# A nanobody against a FimD/PapC C-terminal domain protein

The site on this target, a FimD/PapC C-terminal domain-containing protein from Enterobacterales, mixes exposed hydrophobic side chains with glycines and acidic residues. A binder has to cover the greasy surface and follow the backbone where there are no side chains to grip, while accommodating the nearby carboxylates.

Target sequence, possibly one domain of the protein: SFNSAKVRFIQQSLMTLTHRGKPVPFGAMVSRDDNGSDTIVGEDGEVYLSGLSPAGTLKIQWGEGSDKQCSVKYQLPESKQPLLRLKTECI

Starting nanobody: EVQLVESGGGTVQPGGSLRLSCEVSGTDFRIALMGWDRQAPGKQRELVATITSGDVTKYADSVKGRFAISRDKDKNTVYLEMNNLKPEDTAVYYCDVWIFPRGSSPPERSWGQGTQVTVSS

The predicted pose of the binder on its target:
Amino acid sequence: SFNSAKVRFIQQSLMTLTHRGKPVPFGAMVSRDDNGSDTIVGEDGEVYLSGLSPAGTLKIQWGEGSDKQCSVKYQLPESKQPLLRLKTECI
Amino acid sequence: EVQLVESGGGTVQPGGSLRLSCEVSGTDFRIALMGWDRQAPGKQRELVATITSGDVTKYADSVKGRFAISRDKDKNTVYLEMNNLKPEDTAVYYCDVWIFPRGSSPPERSWGQGTQVTVSS
């Protein structure tokens, strides 16, 4: 008999998030509803997400109160590309 | 490479005050968020306070009204003013920063070595 190793590539996603017509603020905290680790929003509302579930919800927060947070519902398209690029409104 | 230097810990009586400082130095990075975590003996590390590059603050419920986070943009330094300290605030406090080391790279999270805060009667 023989053994073969299968290598699974972790899907990388780059989302550009807007809220009320503006980029989500630099430094906003991003929480995932899967088992993924929190991350943070970079420049121009960009957030890099490794191993994101095919669909889910992100919670974005940059302060206290409802006016300093928003949510993203997402559904990743099927893709063979190593990096998915999405533009998404954070409501 | 990013270096974090924490200071200001010590031993105080209940009701006392301390001010922690953390200076972030290095090259080729941008700081997105700065803050403080703490870890008491036998407990998990918990977030205490954060401040964004836009000066938006967030606090753990257990410290609201007693602790104040602030920063000095010119020195890349974050401060934690701790007032009305209680025995349950006893912990090692870690400077906790999120940085973007290069362009569109994913962010990195760095912690300092920690500074001990002890509140004892």

Numbering runs sequentially along each chain and follows no antibody scheme. All structures and changes in binding here come from computation, not experiment.

At the start, the nanobody's CDR1 and CDR3 gather around target Phe26 and Ile40, while CDR2 reaches from Phe26 to the target's Gln61, Trp62 and Glu64. Every mutation is in the nanobody, and each mutant is built on the running best and compared with it.

## 1. Alanine 32 to serine

Ala32, in CDR1, rests its methyl group against target Phe26 and Ile40. Changing it to serine is computed to be unfavorable. Ser32 keeps the same neighbors, so the likely cost is a hydroxyl that loses access to water between hydrophobic side chains.

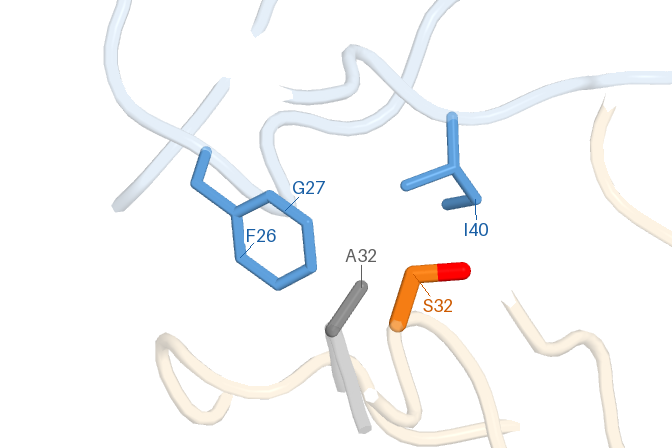
Alanine 32 to serine beside target Phe26, Gly27 and Ile40, with the old side chain in gray, the new one in orange and the target's residues in blue. Here and below, any dashes link polar atoms that lie close in one sampled model; the text follows the consensus of the predictions, so the two can differ.

## 2. Alanine 32 to tyrosine, threonine 52 to valine, proline 107 to isoleucine

Ala32 meets target Phe26 and Ile40, Thr52 in CDR2 grazes target Gly27 and Trp62, and Pro107 in CDR3 lies against Ile40. Together, the three mutations are predicted to impair binding severely. The mutant cannot be placed on the target reliably. A tyrosine ring may overfill the space around position 32, but the effects cannot be separated.

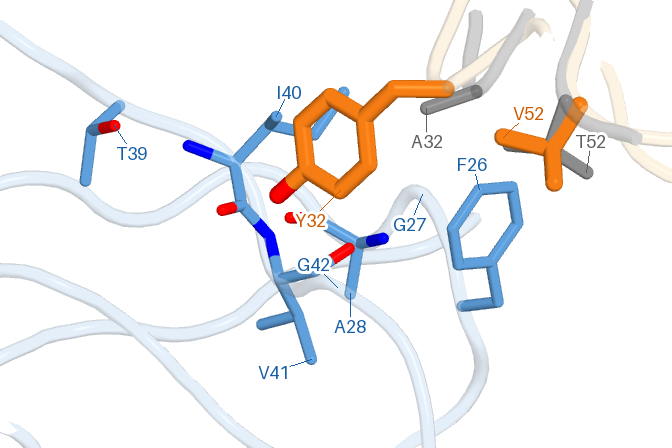
Alanine 32 to tyrosine and threonine 52 to valine, laid onto the earlier design's pose near target Phe26, Gly27 and Ile40.

## 3. Alanine 32 to isoleucine

Here the methyl group facing target Phe26 and Ile40 gives way to a larger, branched hydrocarbon. The mutation is computed to be strongly unfavorable, and the model settles on no dependable binding mode. Isoleucine matches its neighbors' hydrophobicity, so lack of room is the probable explanation.

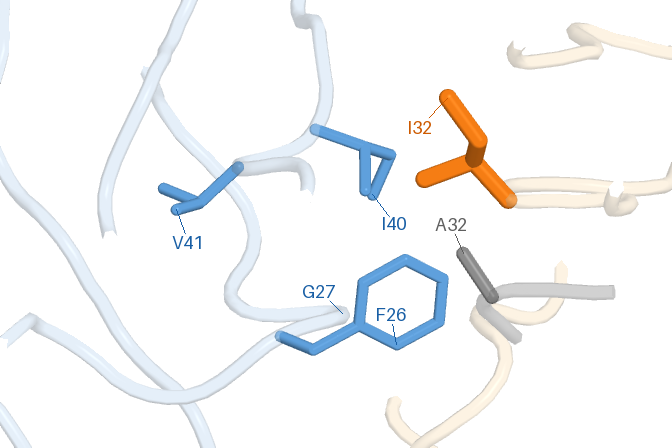
Alanine 32 to isoleucine, with target Phe26, Gly27, Ile40 and Val41.

## 4. Phenylalanine 100 to leucine

The ring of Phe100, in CDR3, covers target Phe26, Ile40, Val41 and Gly42. Leucine in its place is predicted to impair binding. The mutant's position is too uncertain to assign contacts, but a flat ring plausibly fits over the exposed backbone at glycine better than a branched side chain does.

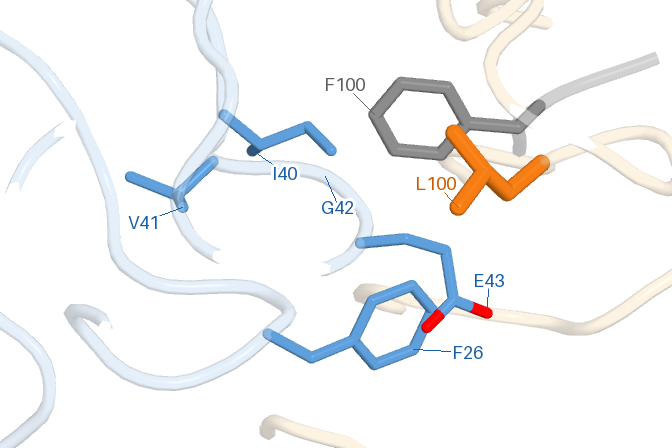
Phenylalanine 100 to leucine, with target Phe26 and the stretch from Ile40 to Glu43.

## 5. Arginine 30 to aspartate

Arg30, in CDR1, lies along target Phe26 and forms a salt bridge with target Glu43. Reversing its charge is computed to be unfavorable and leaves the complex without a reliable geometry. Repulsion between the aspartate and Glu43 is a likely cause, though this mutant alone cannot distinguish that from loss of the bridge.

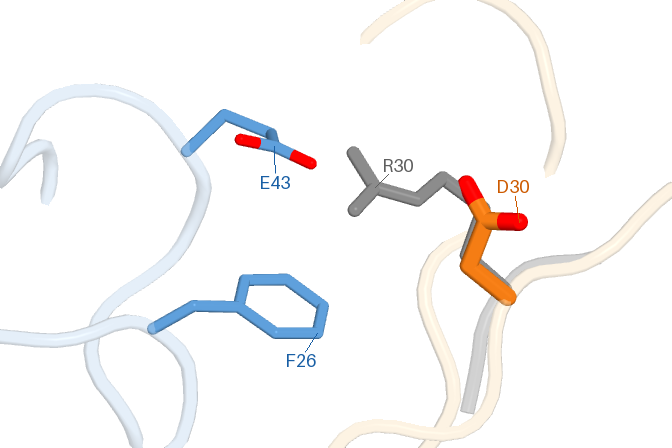
Arginine 30 to aspartate, next to target Phe26 and Glu43.

## 6. Leucine 33 to glutamate, serine 53 to asparagine, threonine 57 to serine

Leu33 in CDR1 touches target Ile40. In CDR2, Ser53 touches target Phe26, and Thr57 brushes target Gly63 and Glu64. This combination is predicted to impair binding. Glu33 and Asn53 inherit the old contacts, while Ser57 has no lasting one. Polar groups against hydrophobic surface could explain the loss, especially the charged glutamate, but no mutation is tested alone.

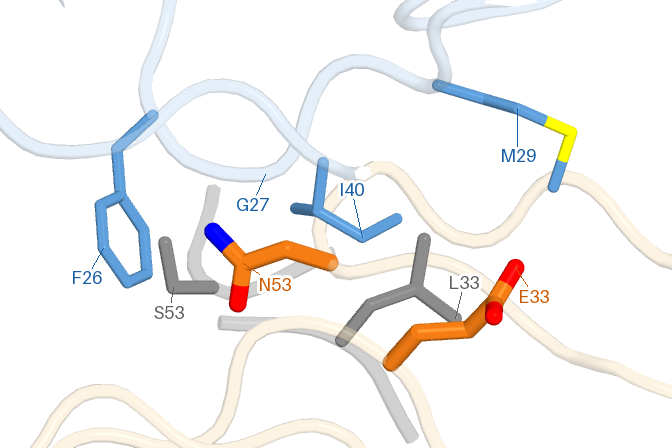
Leucine 33 to glutamate and serine 53 to asparagine, with target Phe26, Gly27, Met29 and Ile40.

## 7. Alanine 32 to leucine, lysine 58 to glutamine, proline 107 to tyrosine

Ala32 and Pro107 both contact target Ile40, and Ala32 also meets Phe26. Lys58, in CDR2, hydrogen bonds to target Gln61. Replacing all three is computed to be highly unfavorable, with no trustworthy placement of the nanobody. Crowding at position 32 would agree with the isoleucine mutant, although the other two mutations may contribute.

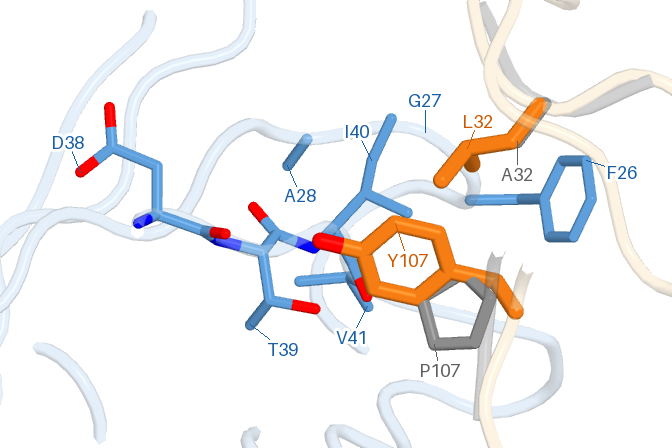
Alanine 32 to leucine and proline 107 to tyrosine, laid onto the earlier design's pose near target Phe26, Asp38, Thr39 and Ile40.

## 8. Leucine 33 to isoleucine

Leu33 leans on target Ile40, and isoleucine keeps its size while moving the branch next to the backbone. The swap is predicted to impair binding. Ile33 still touches Ile40 and also reaches target Met29, so the contacts do not explain the loss. The branch may sit less comfortably in CDR1.

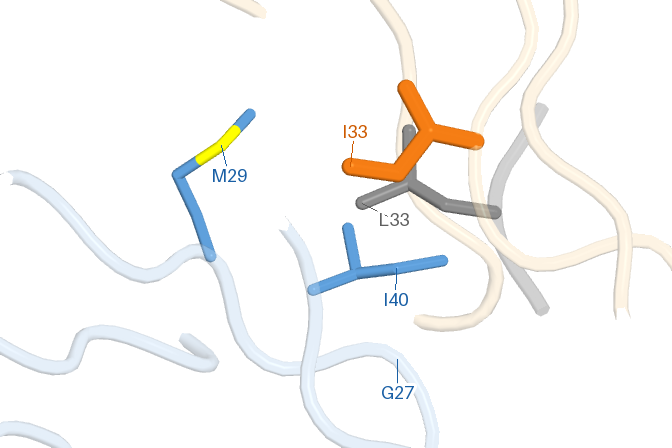
Leucine 33 to isoleucine, with target Gly27, Met29 and Ile40.

## 9. Alanine 32 to valine

Valine adds two methyl groups to Ala32, where it faces target Phe26 and Ile40. The mutation is predicted to impair binding greatly. No convincing complex emerges, suggesting that even this modest enlargement exceeds the available space.

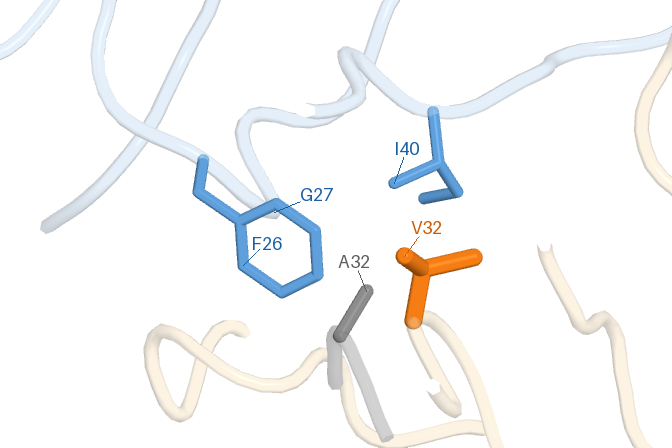
Alanine 32 to valine, with target Phe26, Gly27 and Ile40.

## 10. Arginine 30 to leucine

Leucine removes the charge with which Arg30 pairs with target Glu43 and shortens the side chain beside target Phe26. Predicted binding is essentially unchanged. Leu30 only skims those residues, so the salt bridge appears dispensable. The earlier aspartate penalty therefore more likely comes from adding a negative charge than from losing a positive one.

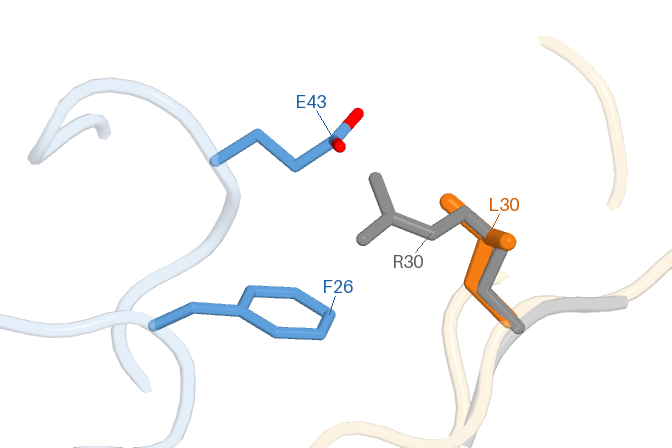
Arginine 30 to leucine, next to target Phe26 and Glu43.

## 11. Phenylalanine 100 to tyrosine

This mutation adds a hydroxyl to the ring that spans target Phe26, Ile40, Val41 and Gly42. It is computed to be unfavorable. Tyr100 retains those contacts and gains hydrogen bonds to the backbone of Ile40 and Gly42. The new bonds may not repay the cost of stripping water from the hydroxyl and fitting it into the interface.

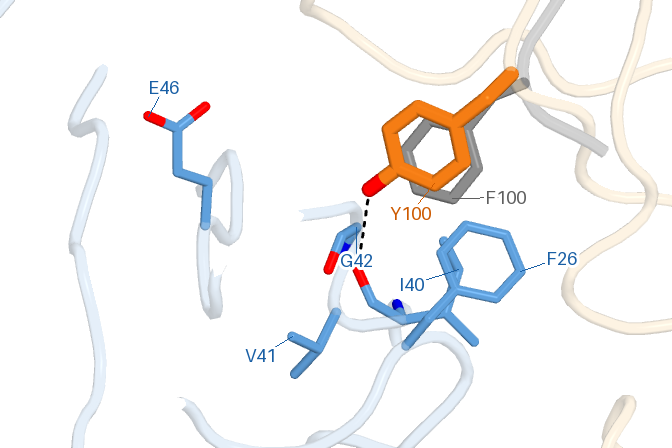
Phenylalanine 100 to tyrosine, with target Phe26, Ile40, Val41, Gly42 and Glu46.

## 12. Serine 53 to valine

Ser53 presents a small polar side chain to the ring of target Phe26. Valine here is predicted to improve binding, and this mutant becomes the running best. Val53 touches the same residue, probably giving the ring a better hydrophobic partner than a hydroxyl does.

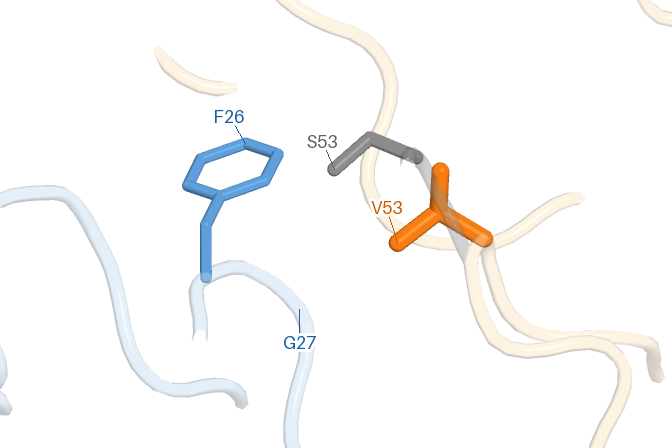
Serine 53 to valine, beside target Phe26 and Gly27.

## 13. Proline 101 to tyrosine, proline 106 to isoleucine, glutamate 108 to valine

All three positions are in CDR3. Pro106 lies against target Tyr48, while Pro101 and Glu108 make no persistent contact with the target. The set is computed to be strongly favorable and is carried forward in the running best.

Ile106 stays against Tyr48, Tyr101 and Val108 still lack a steady partner, and the nanobody's unchanged Ser105 gains a hydrogen bond to target Glu46. Removing two prolines may let the loop settle differently, and losing a negative charge may help near an acidic surface. The credit belongs to the group as a whole.

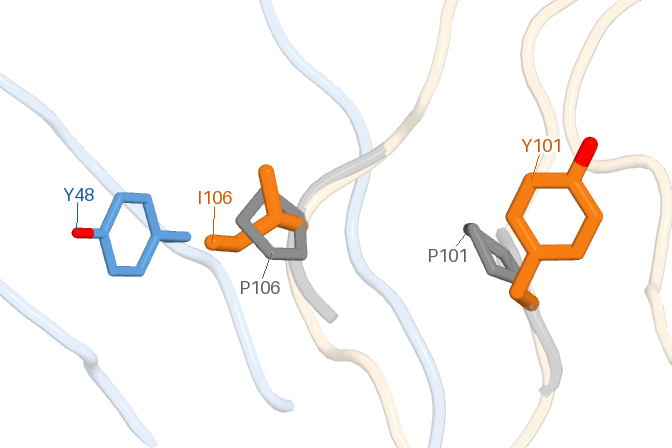
Proline 106 to isoleucine and proline 101 to tyrosine, with target Tyr48.

## 14. Alanine 32 to valine

Ala32 still contacts target Phe26 and Ile40, and valine is now tried with the revised CDR2 and CDR3. The result is again computed to be very unfavorable. Val32 touches Phe26, Ile40 and also Gly27, but the nanobody's Val53 loses its contact with Phe26. The added bulk seems to prop the surfaces apart at a neighbor's expense.

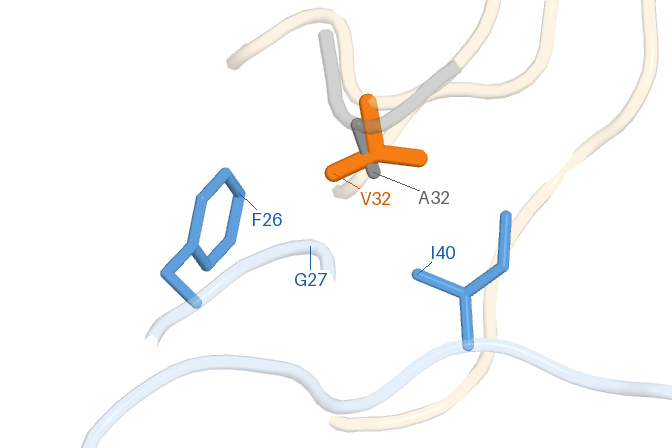
Alanine 32 to valine in the revised nanobody, with target Phe26, Gly27 and Ile40.

## 15. Tryptophan 98 to isoleucine

In the running best, Trp98 of CDR3 lies against target Thr39 and Ile40. The smaller isoleucine is predicted to improve binding and joins the running best. Ile98 makes only glancing contact with Ile40, so direct contacts do not account for the gain. Removing the bulky indole may let the surrounding residues seat better.

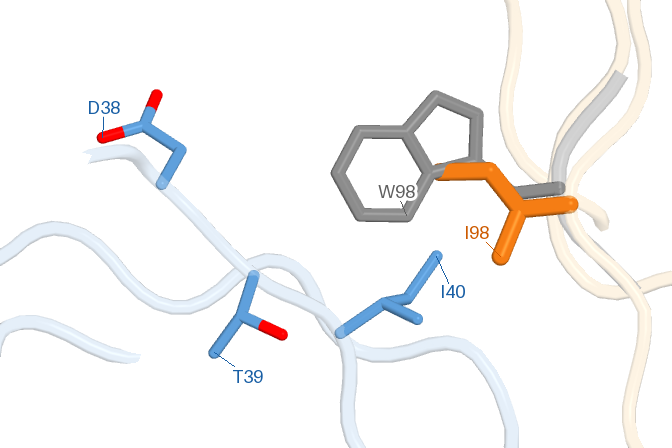
Tryptophan 98 to isoleucine, with target Asp38, Thr39 and Ile40.

## 16. Phenylalanine 100 to leucine

With isoleucine now at position 98, Phe100 continues to cover target Phe26, Ile40, Val41 and Gly42. In this setting, leucine is predicted to impair binding sharply. Leu100 keeps Phe26 and Gly42 but no longer reaches Ile40 or Val41. The nanobody's Pro107 comes into contact with Ile40, apparently without making up for the ring's broad coverage.

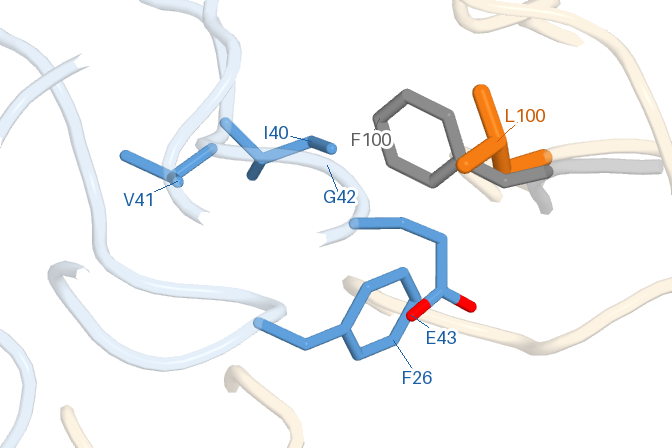
Phenylalanine 100 to leucine in the revised nanobody, with target Phe26 and Ile40 through Glu43.

## 17. Isoleucine 31 to valine

Ile31, in CDR1, has only a marginal contact with target Phe26. Shortening it to valine is computed to be about neutral, and the running best keeps isoleucine. Val31 is just as peripheral, which suggests that the missing methyl group contributes little.

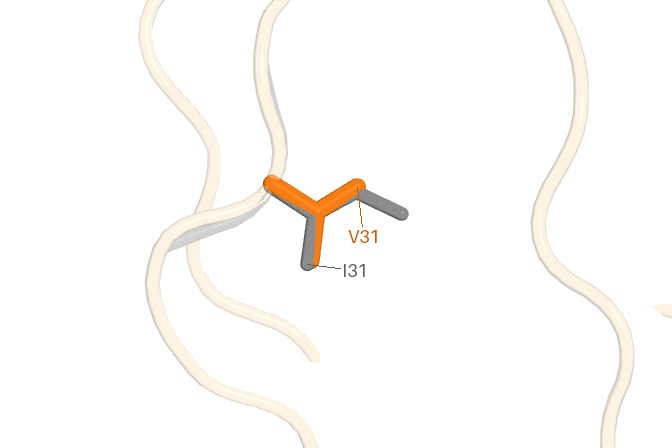
Isoleucine 31 to valine, with no target residue close enough to be drawn.

## 18. Threonine 52 to leucine

Thr52 now lightly touches target Gly27, Met29 and Ile40. Leucine at this position is predicted to impair binding. Leu52 makes firmer contact with Met29, but the nanobody's Val53 leaves target Phe26, and its Val56 leaves target Gln61 and Trp62. The longer side chain probably displaces CDR2, costing more than it adds.

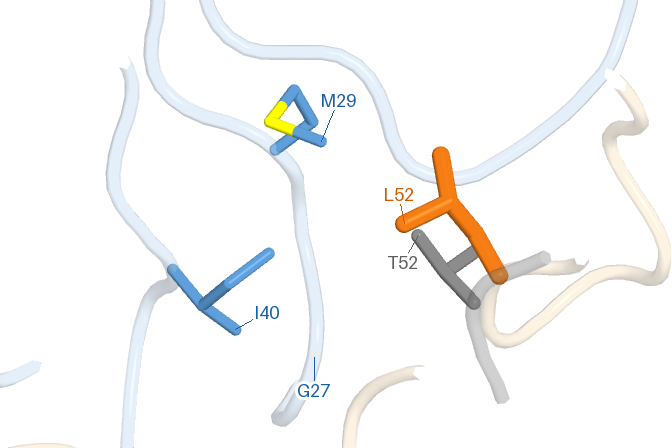
Threonine 52 to leucine, with target Gly27, Met29 and Ile40.

## 19. Serine 105 to aspartate

Ser105, in CDR3, hydrogen bonds to target Glu46. Exchanging its hydroxyl for a carboxylate is computed to be unfavorable. Asp105 touches target Leu14 and lies close to Glu46, so the mutation likely trades a hydrogen bond for repulsion between like charges.

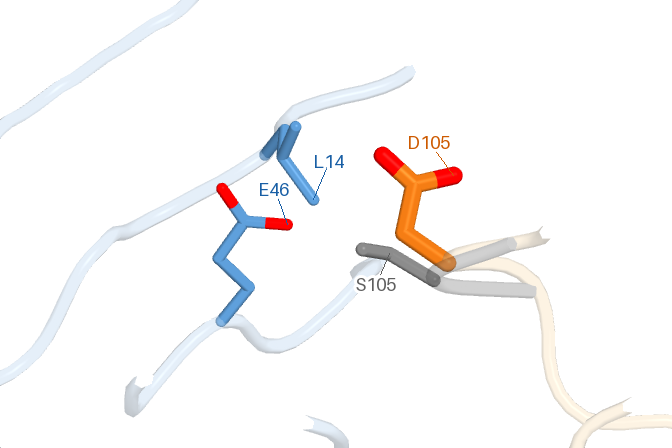
Serine 105 to aspartate, with target Leu14 and Glu46.

## What this target wants from a binder

The best design overall is the mutant from section 15. It carries serine 53 to valine, tryptophan 98 to isoleucine, proline 101 to tyrosine, proline 106 to isoleucine and glutamate 108 to valine. Its interface is modelled with confidence, and it is predicted to bind far better than the starting nanobody.

Final sequence: EVQLVESGGGTVQPGGSLRLSCEVSGTDFRIALMGWDRQAPGKQRELVATITVGDVTKYADSVKGRFAISRDKDKNTVYLEMNNLKPEDTAVYYCDVIIFYRGSSIPVRSWGQGTQVTVSS

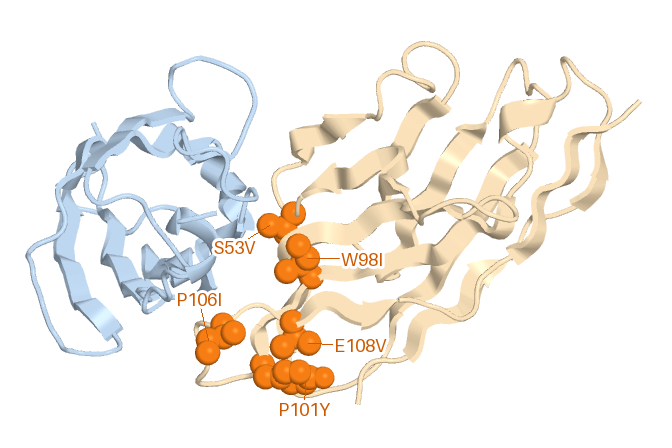
The whole final complex, with the target in pale blue, the nanobody in pale orange and side chains that differ from the start as orange spheres.

The predictions favor a closely fitted hydrophobic center around target Phe26 and Ile40. On the nanobody, that means alanine at 32, leucine at 33, valine at 53 and phenylalanine at 100, whose ring extends over target Val41 and Gly42. Isoleucine is preferred to tryptophan at 98, and threonine to leucine at 52.

Around this center, the best model places nanobody Val56 against target Gln61, Trp62 and Gly63, and pairs nanobody Lys58 with target Asp38, though neither position is tested alone. In CDR3, Ser105 hydrogen bonds to target Glu46 and Ile106 meets target Tyr48, with Tyr101, Ile106 and Val108 supported only as a set. Position 30 accepts arginine or leucine, and position 31 isoleucine or valine.

The predictions argue against enlarging Ala32, removing the ring of Phe100, adding a hydroxyl at either position, or placing aspartate at 30 or 105 near the target's glutamates. They also give little reward for an extra contact or hydrogen bond in itself, especially when it displaces a neighbor that already fits.